Student: The target is release factor glutamine methyltransferase, and the binder is a nanobody.

Target sequence: MIYQPAEDSFLMSEILKEKLPKLLSKNPRLKFLEIGAGSGIHLETAEILGVKNIFSSDIDKKSVSYCNLLGFNCIQSDLFEKIPKQKFDLIIFNPPYLPEDSREPKNSRLATTGGKKGNEIILRFLQQAKNYLEQGGKIFLITSSLAEDVNFEKLGYNAKEVGCEKLFFERLCIWEITTF

Starting nanobody: EVQLVESGGGLVQPGGSLRLSCAASGFTFSSYYMSWVRQAPGKGLEWIGRISLGGRVAYNPSLKSLVTISRDNSKNTLYLQMNSLRAEDTATYYCARISGAFAPLPQIIDYIDYWGQGTTVTVSS

This is the structural model for those sequences.
């Protein structure tokens, strides 16, 4: 099953529309990676905004096949495990953030489950991501109020909240994250 | 007024090649995803592929080896190159504009807001 767009997918698209033009004006050859590409909505948004170097991955084979059918470079990978060793200027990730005990569709459990505290996959992501960022590279990461907070500083990151959306029973935020 | 005018159709022998063109006017061509769609006699519409603003193409897997879609934004022109043509490729071929930047491939025809008049390709001995 291909992950269908949801509110958190649209929030990321809005932040990309706000931030990418300025990033591209400074770095027209910006290398873009999406972890968990799903339906490819952010890959298409990045292309429309002018990104020419688009890379992606997903753990779900059906999502990978769909993004490849769209013509994007997408590989099957658990986070960075199969990503070729290279550096990226912008990495985006919309992680599963719901605790295992919360309700979610069966077909999306692997994509949306973040462990017992809701943040374990985010912690794994951040531990790995350092090895894939260019100097001056950025991460855009979605978090949910339903998951435990992440201590970005303890993990070696500067982070600032660059957008939020209040939903029925949770608050989604996007963080702009850099090393140091 | 949005206009899409196909050309280049005609009679071709099996195994032959043909290149279709679509001249676009009345809109900012470089701002739209475009598509080729065909309809064989007595059959339904079959999408051939979807091309993005920058030329990335999502092809119908059943046709991928037979076709190449390209665009020239400076000439407001969409192209379809067809090779190794077979009798079953006989159809009317339509140039199509896609409304919106994101049209899911299984429903791509539902997102077409403007169609050309079509050009007929006949593959016959």
């Amino acid at each position: 099953m291909i992950y269908q767009p949801a509110e958190d997918s649209f929030l990321m698209s809005e932040i990309l529309k706000e931030k990418l033009p300025k990033l591209l004006s400074k770095n027209p050859r910006l290398k873009f990676l999406e972890i968990g590409a799903g339906s490819g909505i952010h890959l298409e948004t990045a292309e429309i905004l002018g990104v020419k170097n688009i890379f992606s991955s997903d753990i779900d084979k059906k999502s990978v096949s769909y993004c490849n059918l769209l013509g994007f470079n997408c590989i099957q990978s658990d986070l960075f495990e199969k990503i070729p060793k290279q550096k990226f200027d912008l990495i985006i990730f919309n992680p599963p953030y719901l605790p295992e005990d919360s309700r979610e569709p069966k077909n999306s459990r692997l994509a949306t489950t973040g462990g017992k505290k809701g943040n374990e996959i985010i912690l794994r992501f951040l531990q790995q991501a350092k090895n894939y960022l260019e100097q001056g590279g950025k991460i855009f990461l979605i978090t949910s109020s339903l998951a435990e907070d992440v201590n970005f500083e303890k993990l070696g990151y500067n982070a600032k909240e660059v957008g939020c959306e209040k939903l029925f029973f949770e608050r989604l935020c996007i963080w702009e994250i850099t090393t140091f | 007024e949005v206009q899409l005018v196909e050309s280049g159709g005609g009679l071709v022998q099996p195994g032959g090649s043909l290149r279709l063109s679509c001249a676009a006017s009345g809109f900012t061509f470089s701002s739209y995803y475009m598509s080729w769609v065909r309809q064989a006699p007595g059959k339904g519409l079959e999408w051939i592929g979807r091309i993005s603003l920058g030329g990335r193409v999502a092809y119908n897997p059943s046709l991928k080896s037979l076709v190449t879609i390209s665009r020239d934004n400076s000439k407001n022109t969409l192209y379809l190159q067809m090779n190794s043509l077979r009798a079953e490729d006989t159809a009317t071929y339509y140039c199509a504009r896609i409304s919106g930047a994101f049209a899911p491939l299984p429903q791509i025809i539902d997102y077409i807001d403007y169609w050309g008049q079509g050009t007929t390709v006949t593959v016959s001995s």

Where is the site?

Tutor: Numbering each chain sequentially, with no antibody scheme, it centres on helical stretches of the target at Ile41 to Ile48 and Tyr66 to Leu70, plus the adjoining loops. All structures and outcomes here come from computation, not experiment.

Student: The first trial is A101P in CDR3, where the binder's Ala101 grazes the target's Glu44 and Ile48. Is it favourable or unfavourable for binding?

Tutor: Favourable, by prediction, so it becomes the current lead. Pro101 rests against the target's Ile48. Its ring probably offers more nonpolar surface and may stiffen the loop.

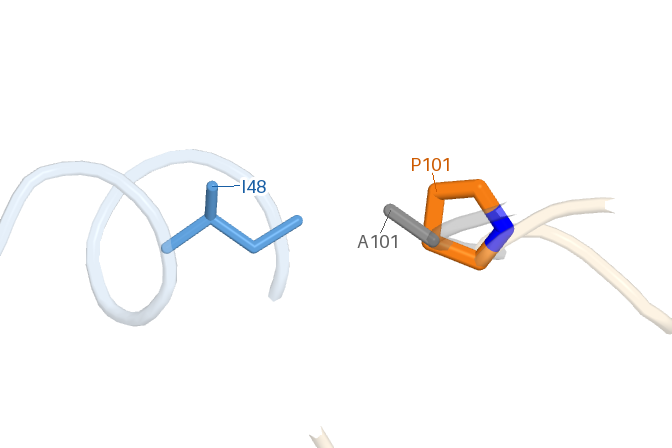
A101P beside target Ile48, with the old side chain gray, the new one orange and the target's residues blue. In every panel, a dashed line is a polar contact in that particular model; the discussion ignores those that don't recur across predictions.

Student: In CDR2, Arg50 forms a salt bridge with the target's Glu44. What is the net effect of R50S?

Tutor: A large predicted loss in binding, and the variant has no reliable placement on the target. Serine is short and uncharged, so it presumably cannot replace that bridge. Arg50 stays.

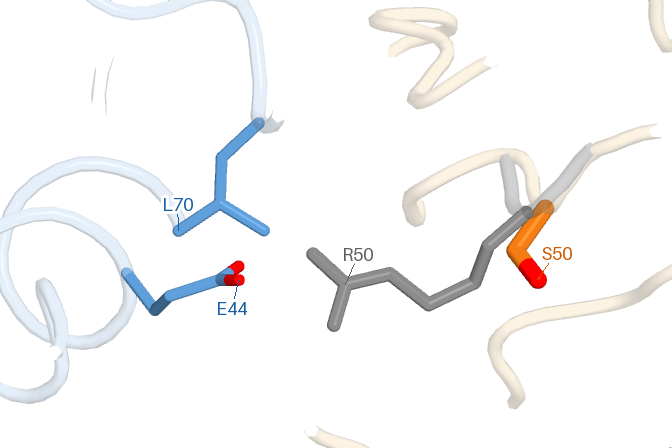
R50S laid onto the earlier design's pose, with target Glu44 and Leu70.

Student: In the current lead, Tyr33 of CDR1 hydrogen-bonds to the target's Glu44. Is binding gained or reduced with Y33A?

Tutor: Greatly reduced, the prediction says, with no convincing complex. Alanine lacks both ring and hydroxyl, so this mutation alone cannot say which matters.

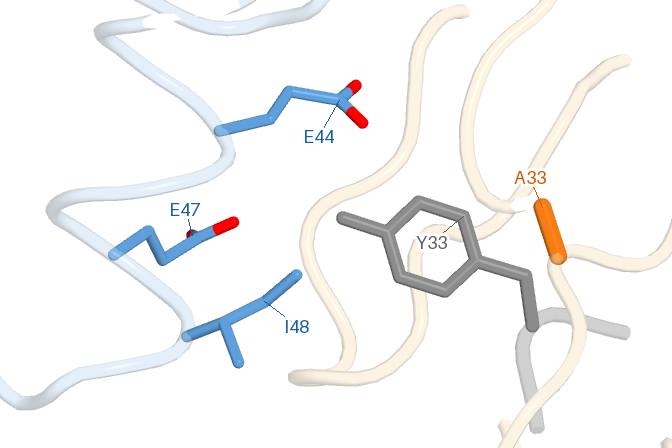
Y33A with target Glu44, Glu47 and Ile48.

Student: Would the nanobody bind better or worse after Y33L, which replaces the same partner of Glu44?

Tutor: Much worse, apparently, and the modelled pose is again uncertain. Leucine offers hydrophobic bulk but no hydrogen bond, which suggests that a greasy side chain is not enough.

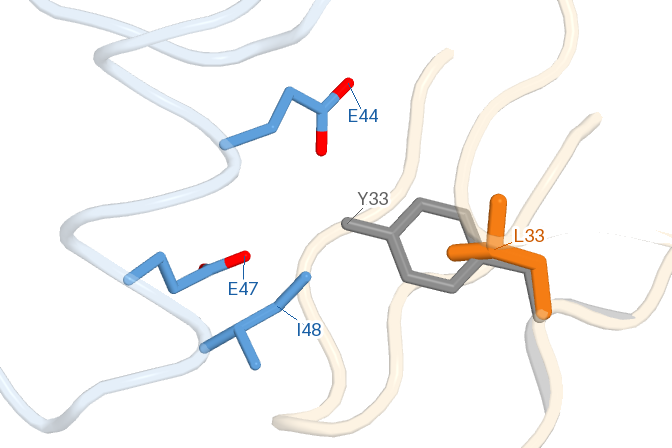
Y33L superimposed on the earlier design's pose, with target Glu44, Glu47 and Ile48.

Student: Gly54 in CDR2 has no lasting contact with the target. What is the impact of G54Q on binding strength?

Tutor: Predicted strength increases greatly, and this variant is now the current lead. Gln54 lies against the target's Glu47 and hydrogen-bonds to its backbone. A long, polar side chain seems to reach a partner that glycine cannot.

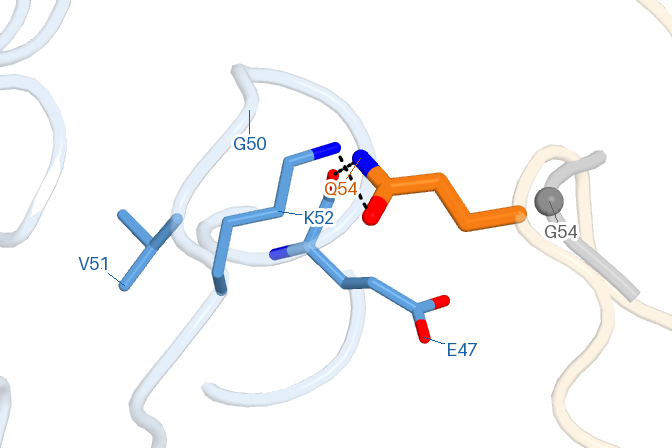
G54Q with target Glu47, Gly50, Val51 and Lys52.

Student: Arg56 in CDR2 makes salt bridges with the target's Glu44 and Glu47, lies against Glu47, Gly71 and Phe72, and hydrogen-bonds to the Leu70 backbone. Does R56V bind less well than the current lead?

Tutor: Yes, far less well in the prediction, and no dependable pose emerges. Valine has neither the charge nor the reach, so that network is probably lost.

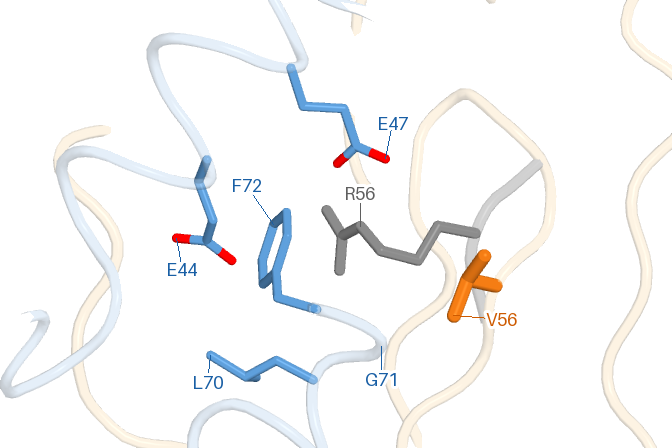
R56V with target Glu44, Glu47, Leu70, Gly71 and Phe72.

Student: Ser52 in CDR2 hydrogen-bonds to the target's Glu47. Is S52D favourable or unfavourable?

Tutor: Strongly unfavourable, as computed, and the nanobody cannot be placed with confidence. Aspartate would put a negative charge beside that glutamate, probably trading a hydrogen bond for repulsion.

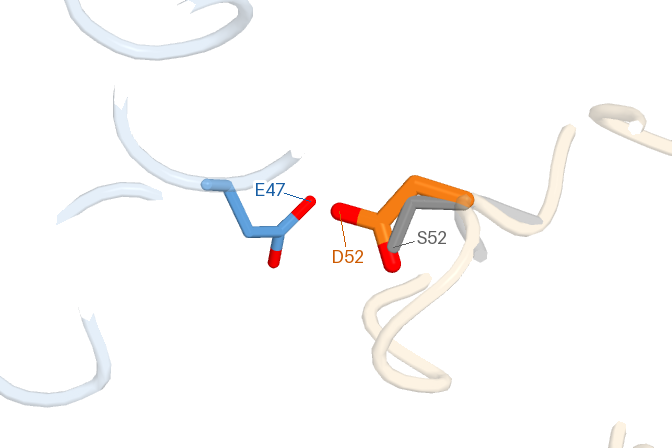
S52D laid onto the earlier design's pose, with target Glu47.

Student: Ser99 in CDR3 makes no consistent target contact. What is the net effect of S99N?

Tutor: No net effect is predicted. Asparagine does not engage the target either, which may be why. The current lead keeps serine.

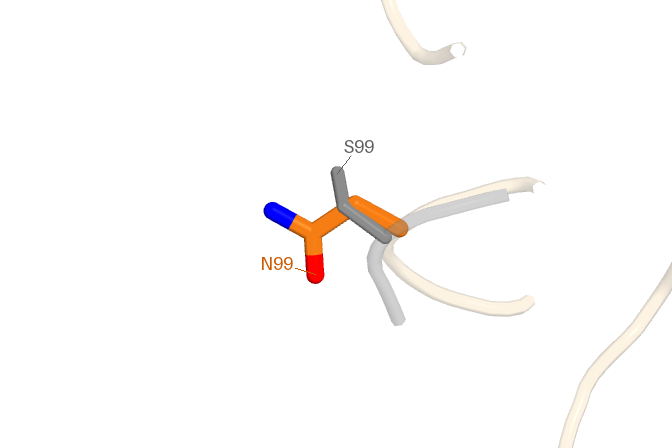
S99N, with no target residue near enough to draw.

Student: The binder's Gln54 touches the target's Glu47 and bonds to its backbone. Is binding gained or reduced with Q54L?

Tutor: Sharply reduced, in the model. Leu54 only brushes Glu47, and the binder's Tyr33 also loses its hydrogen bond to the target's Glu44. Since glycine and leucine both fall well short of glutamine, the amide probably matters more than bulk.

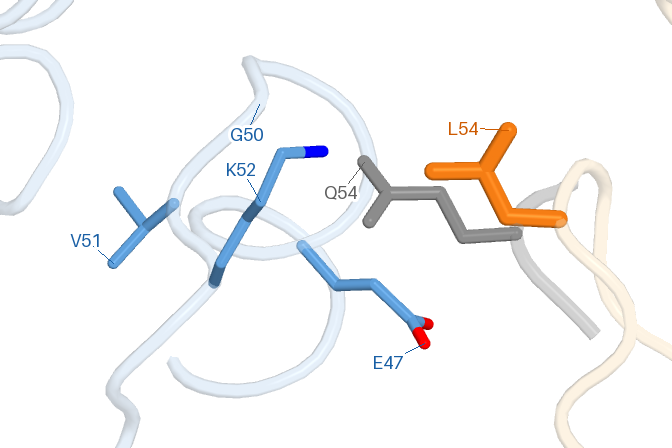
Q54L with target Glu47, Gly50, Val51 and Lys52.

Student: Ala58 in CDR2 sits against the target's Leu70. Would binding be better or worse after A58S?

Tutor: Worse, by prediction, although Ser58 keeps that contact and adds a hydrogen bond to the Leu70 backbone. The contacts don't explain the loss. Perhaps stripping water from a hydroxyl beside leucine costs more than the bond repays.

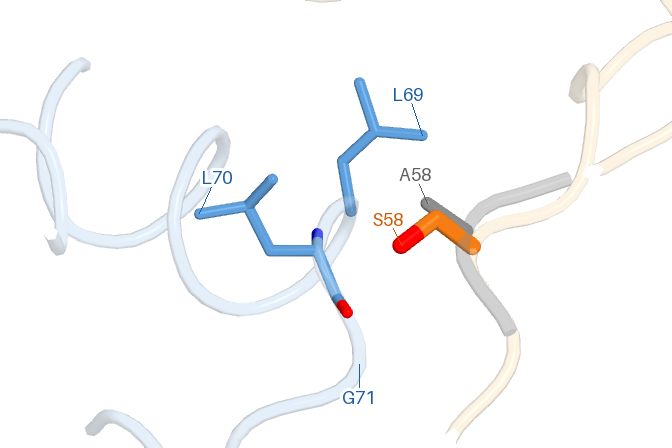
A58S with target Leu69, Leu70 and Gly71.

Student: The binder's Tyr33 now leans on the target's Glu44 as well as hydrogen-bonding to it. How does Y33R affect binding strength?

Tutor: Computed strength decreases steeply, leaving no trustworthy pose. A positive charge might seem to suit glutamate, yet arginine fares badly, like alanine and leucine. The position appears to need tyrosine's flat ring and precisely held hydroxyl.

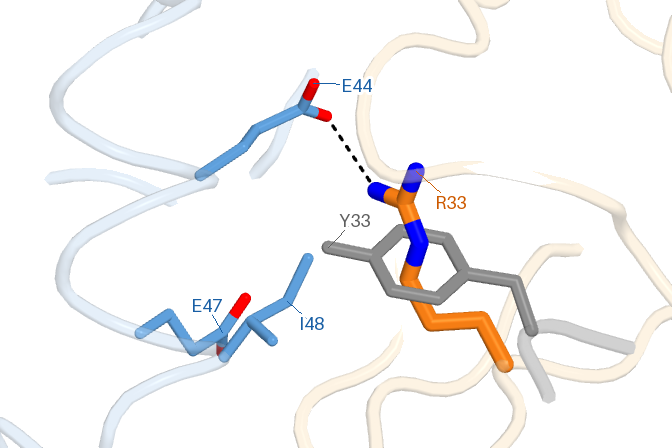
Y33R with target Glu44, Glu47 and Ile48.

Student: Val57 in CDR2 just skims the target's Leu69, Leu70 and Gly71. Does V57L bind less well than the current lead?

Tutor: Yes, it is expected to bind less well. Leucine skims the same residues, so the contacts offer no explanation.

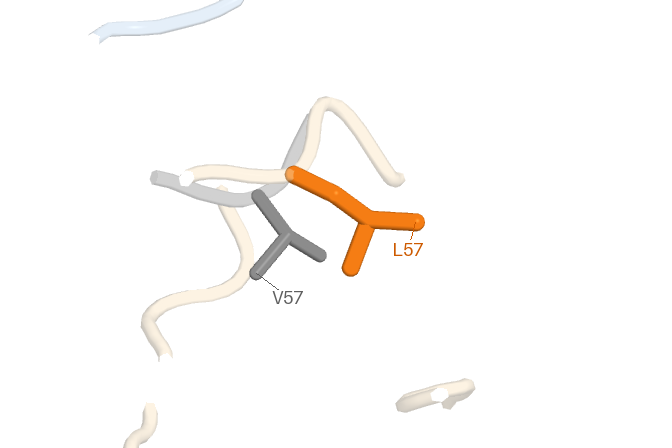
V57L, with no target residue close enough to show.

Student: Gly100 in CDR3 has no persistent contact with the target. Is G100D favourable or unfavourable?

Tutor: Favourable in the prediction, and it joins the current lead. Asp100 makes no stable contact itself, but the binder's Phe102 now also meets the target's Thr45 and Ile48, and its Gln54 gains a hydrogen bond to the backbone of the target's Val51. Replacing a flexible glycine may settle the loop into a better fit.

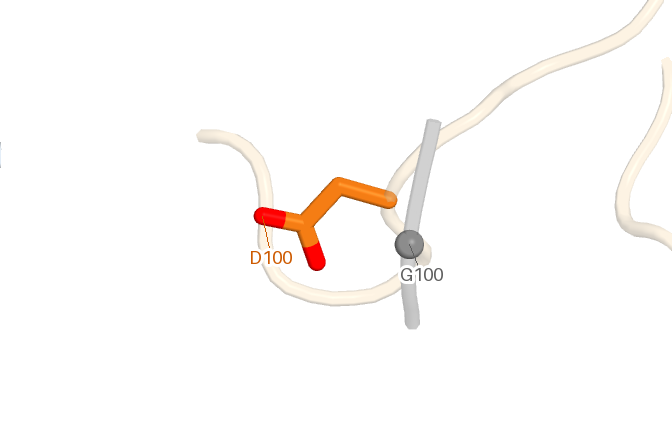
G100D, with no target residue within drawing range.

Student: Ile109 in CDR3 does not steadily touch the target. What is the net effect of I109L?

Tutor: None is predicted. Leucine is similarly uninvolved, so the swap probably changes little, and Ile109 stays.

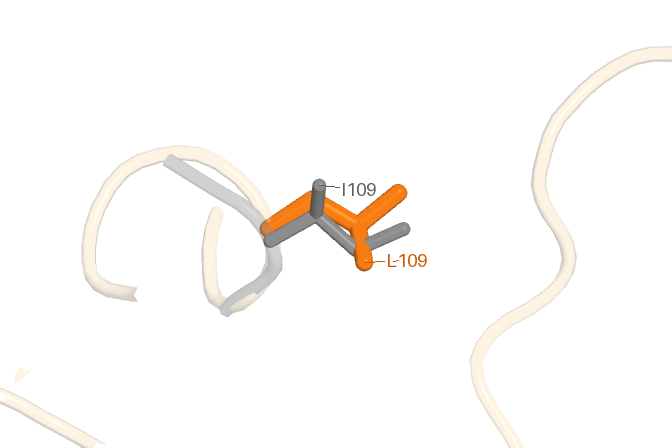
I109L, with no target residue near enough to draw.

Student: Gln107, also in CDR3, has no regular partner on the target. Is binding gained or reduced with Q107M?

Tutor: Neither; modelled binding is about unchanged. Methionine finds no lasting partner either, and the mutation is not kept.

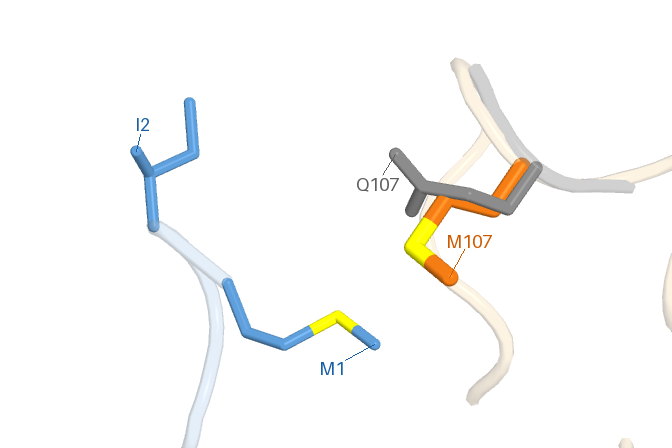
Q107M with target Met1 and Ile2.

Student: Tyr59 in CDR2 lightly touches the target's Leu69. Would binding be better or worse after Y59F?

Tutor: Neither, it is expected to be similar. Phenylalanine keeps the light touch, suggesting that this hydroxyl contributes little. The current lead retains tyrosine.

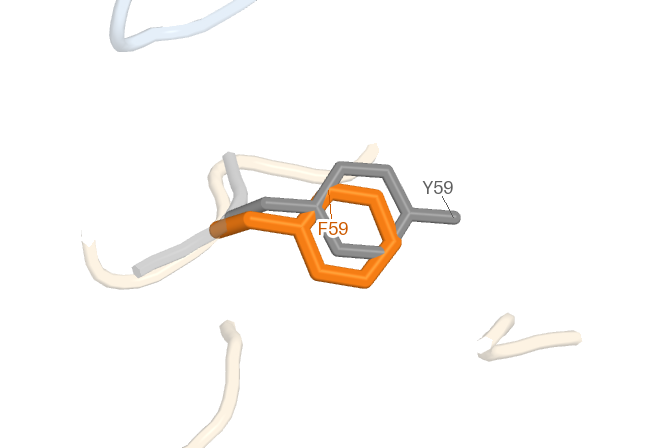
Y59F, with no target residue close enough to show.

Student: The binder's Arg56 still links the target's Glu44 and Glu47 with Leu70, Gly71 and Phe72. What is the impact of R56N?

Tutor: Predicted binding strength decreases greatly, with no well-defined complex. Asparagine can hydrogen-bond, but like valine it is short and neutral, so length and positive charge are probably what count.

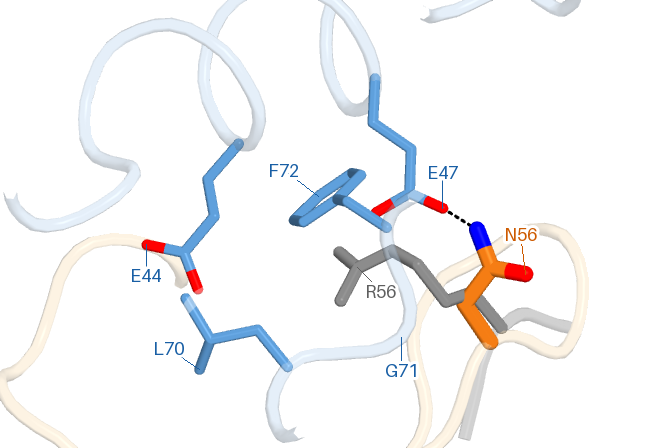
R56N with target Glu44, Glu47, Leu70, Gly71 and Phe72.

Student: The binder's Val57 has only glancing contact with the target's Leu69, Leu70 and Gly71. Does V57I bind less well than the current lead?

Tutor: No, about as well by prediction, and valine stays. The glancing contacts persist, though the binder's Leu53 no longer rests on the target's Ile48. Isoleucine shares valine's branching next to the backbone, which leucine lacks, and that may suit the local structure.

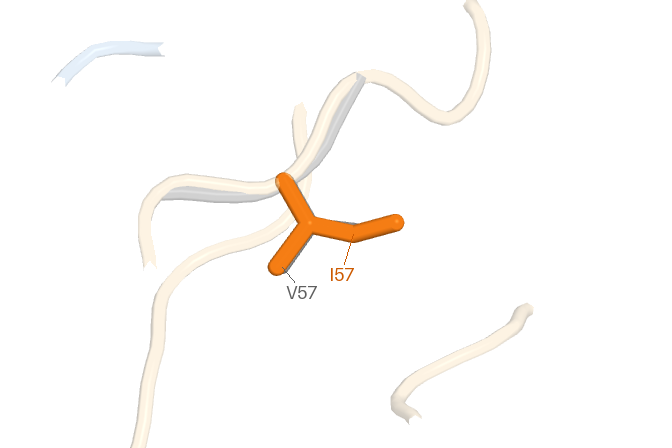
V57I, with no target residue within drawing range.

Student: Which design is best overall?

Tutor: The one carrying G54Q/G100D/A101P. It is predicted to bind far better than the start, and its interface is modelled with confidence.

Final sequence: EVQLVESGGGLVQPGGSLRLSCAASGFTFSSYYMSWVRQAPGKGLEWIGRISLQGRVAYNPSLKSLVTISRDNSKNTLYLQMNSLRAEDTATYYCARISDPFAPLPQIIDYIDYWGQGTTVTVSS

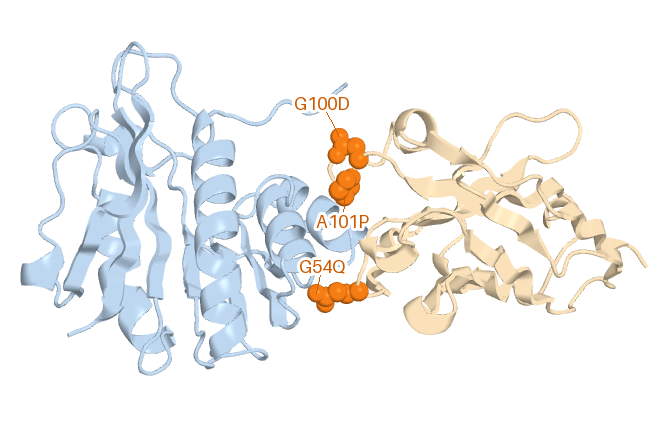
The whole final complex, with the target pale blue, the binder pale orange and the side chains that differ from the start as orange spheres.

Student: So what does this target want from a binder?

Tutor: The predictions favour positive charges and hydrogen-bond donors around the target's Glu44 and Glu47. The binder's Arg50 and Arg56 supply the salt bridges, Tyr33 and Ser52 offer hydroxyls, and Gln54 reaches the target's backbone at Glu47 and Val51.

Nonpolar contacts surround that centre. The binder's Tyr33, Leu53, Pro101 and Phe102 gather on the target's Ile48, while its Ala58, Pro61 and Leu105 cover the patch formed by the target's Tyr66, Leu69 and Leu70. The roles of Leu53, Pro61, Phe102 and Leu105 rest on modelled contacts alone. Away from close contact, the binder does better with aspartate than glycine at 100, and with valine or isoleucine than leucine at 57, while 59, 99, 107 and 109 tolerate the swaps tried.

The predictions argue against shortening either arginine, replacing Tyr33, putting an acid at 52, exchanging the amide at 54 for a hydrophobic group, or adding a hydroxyl at 58.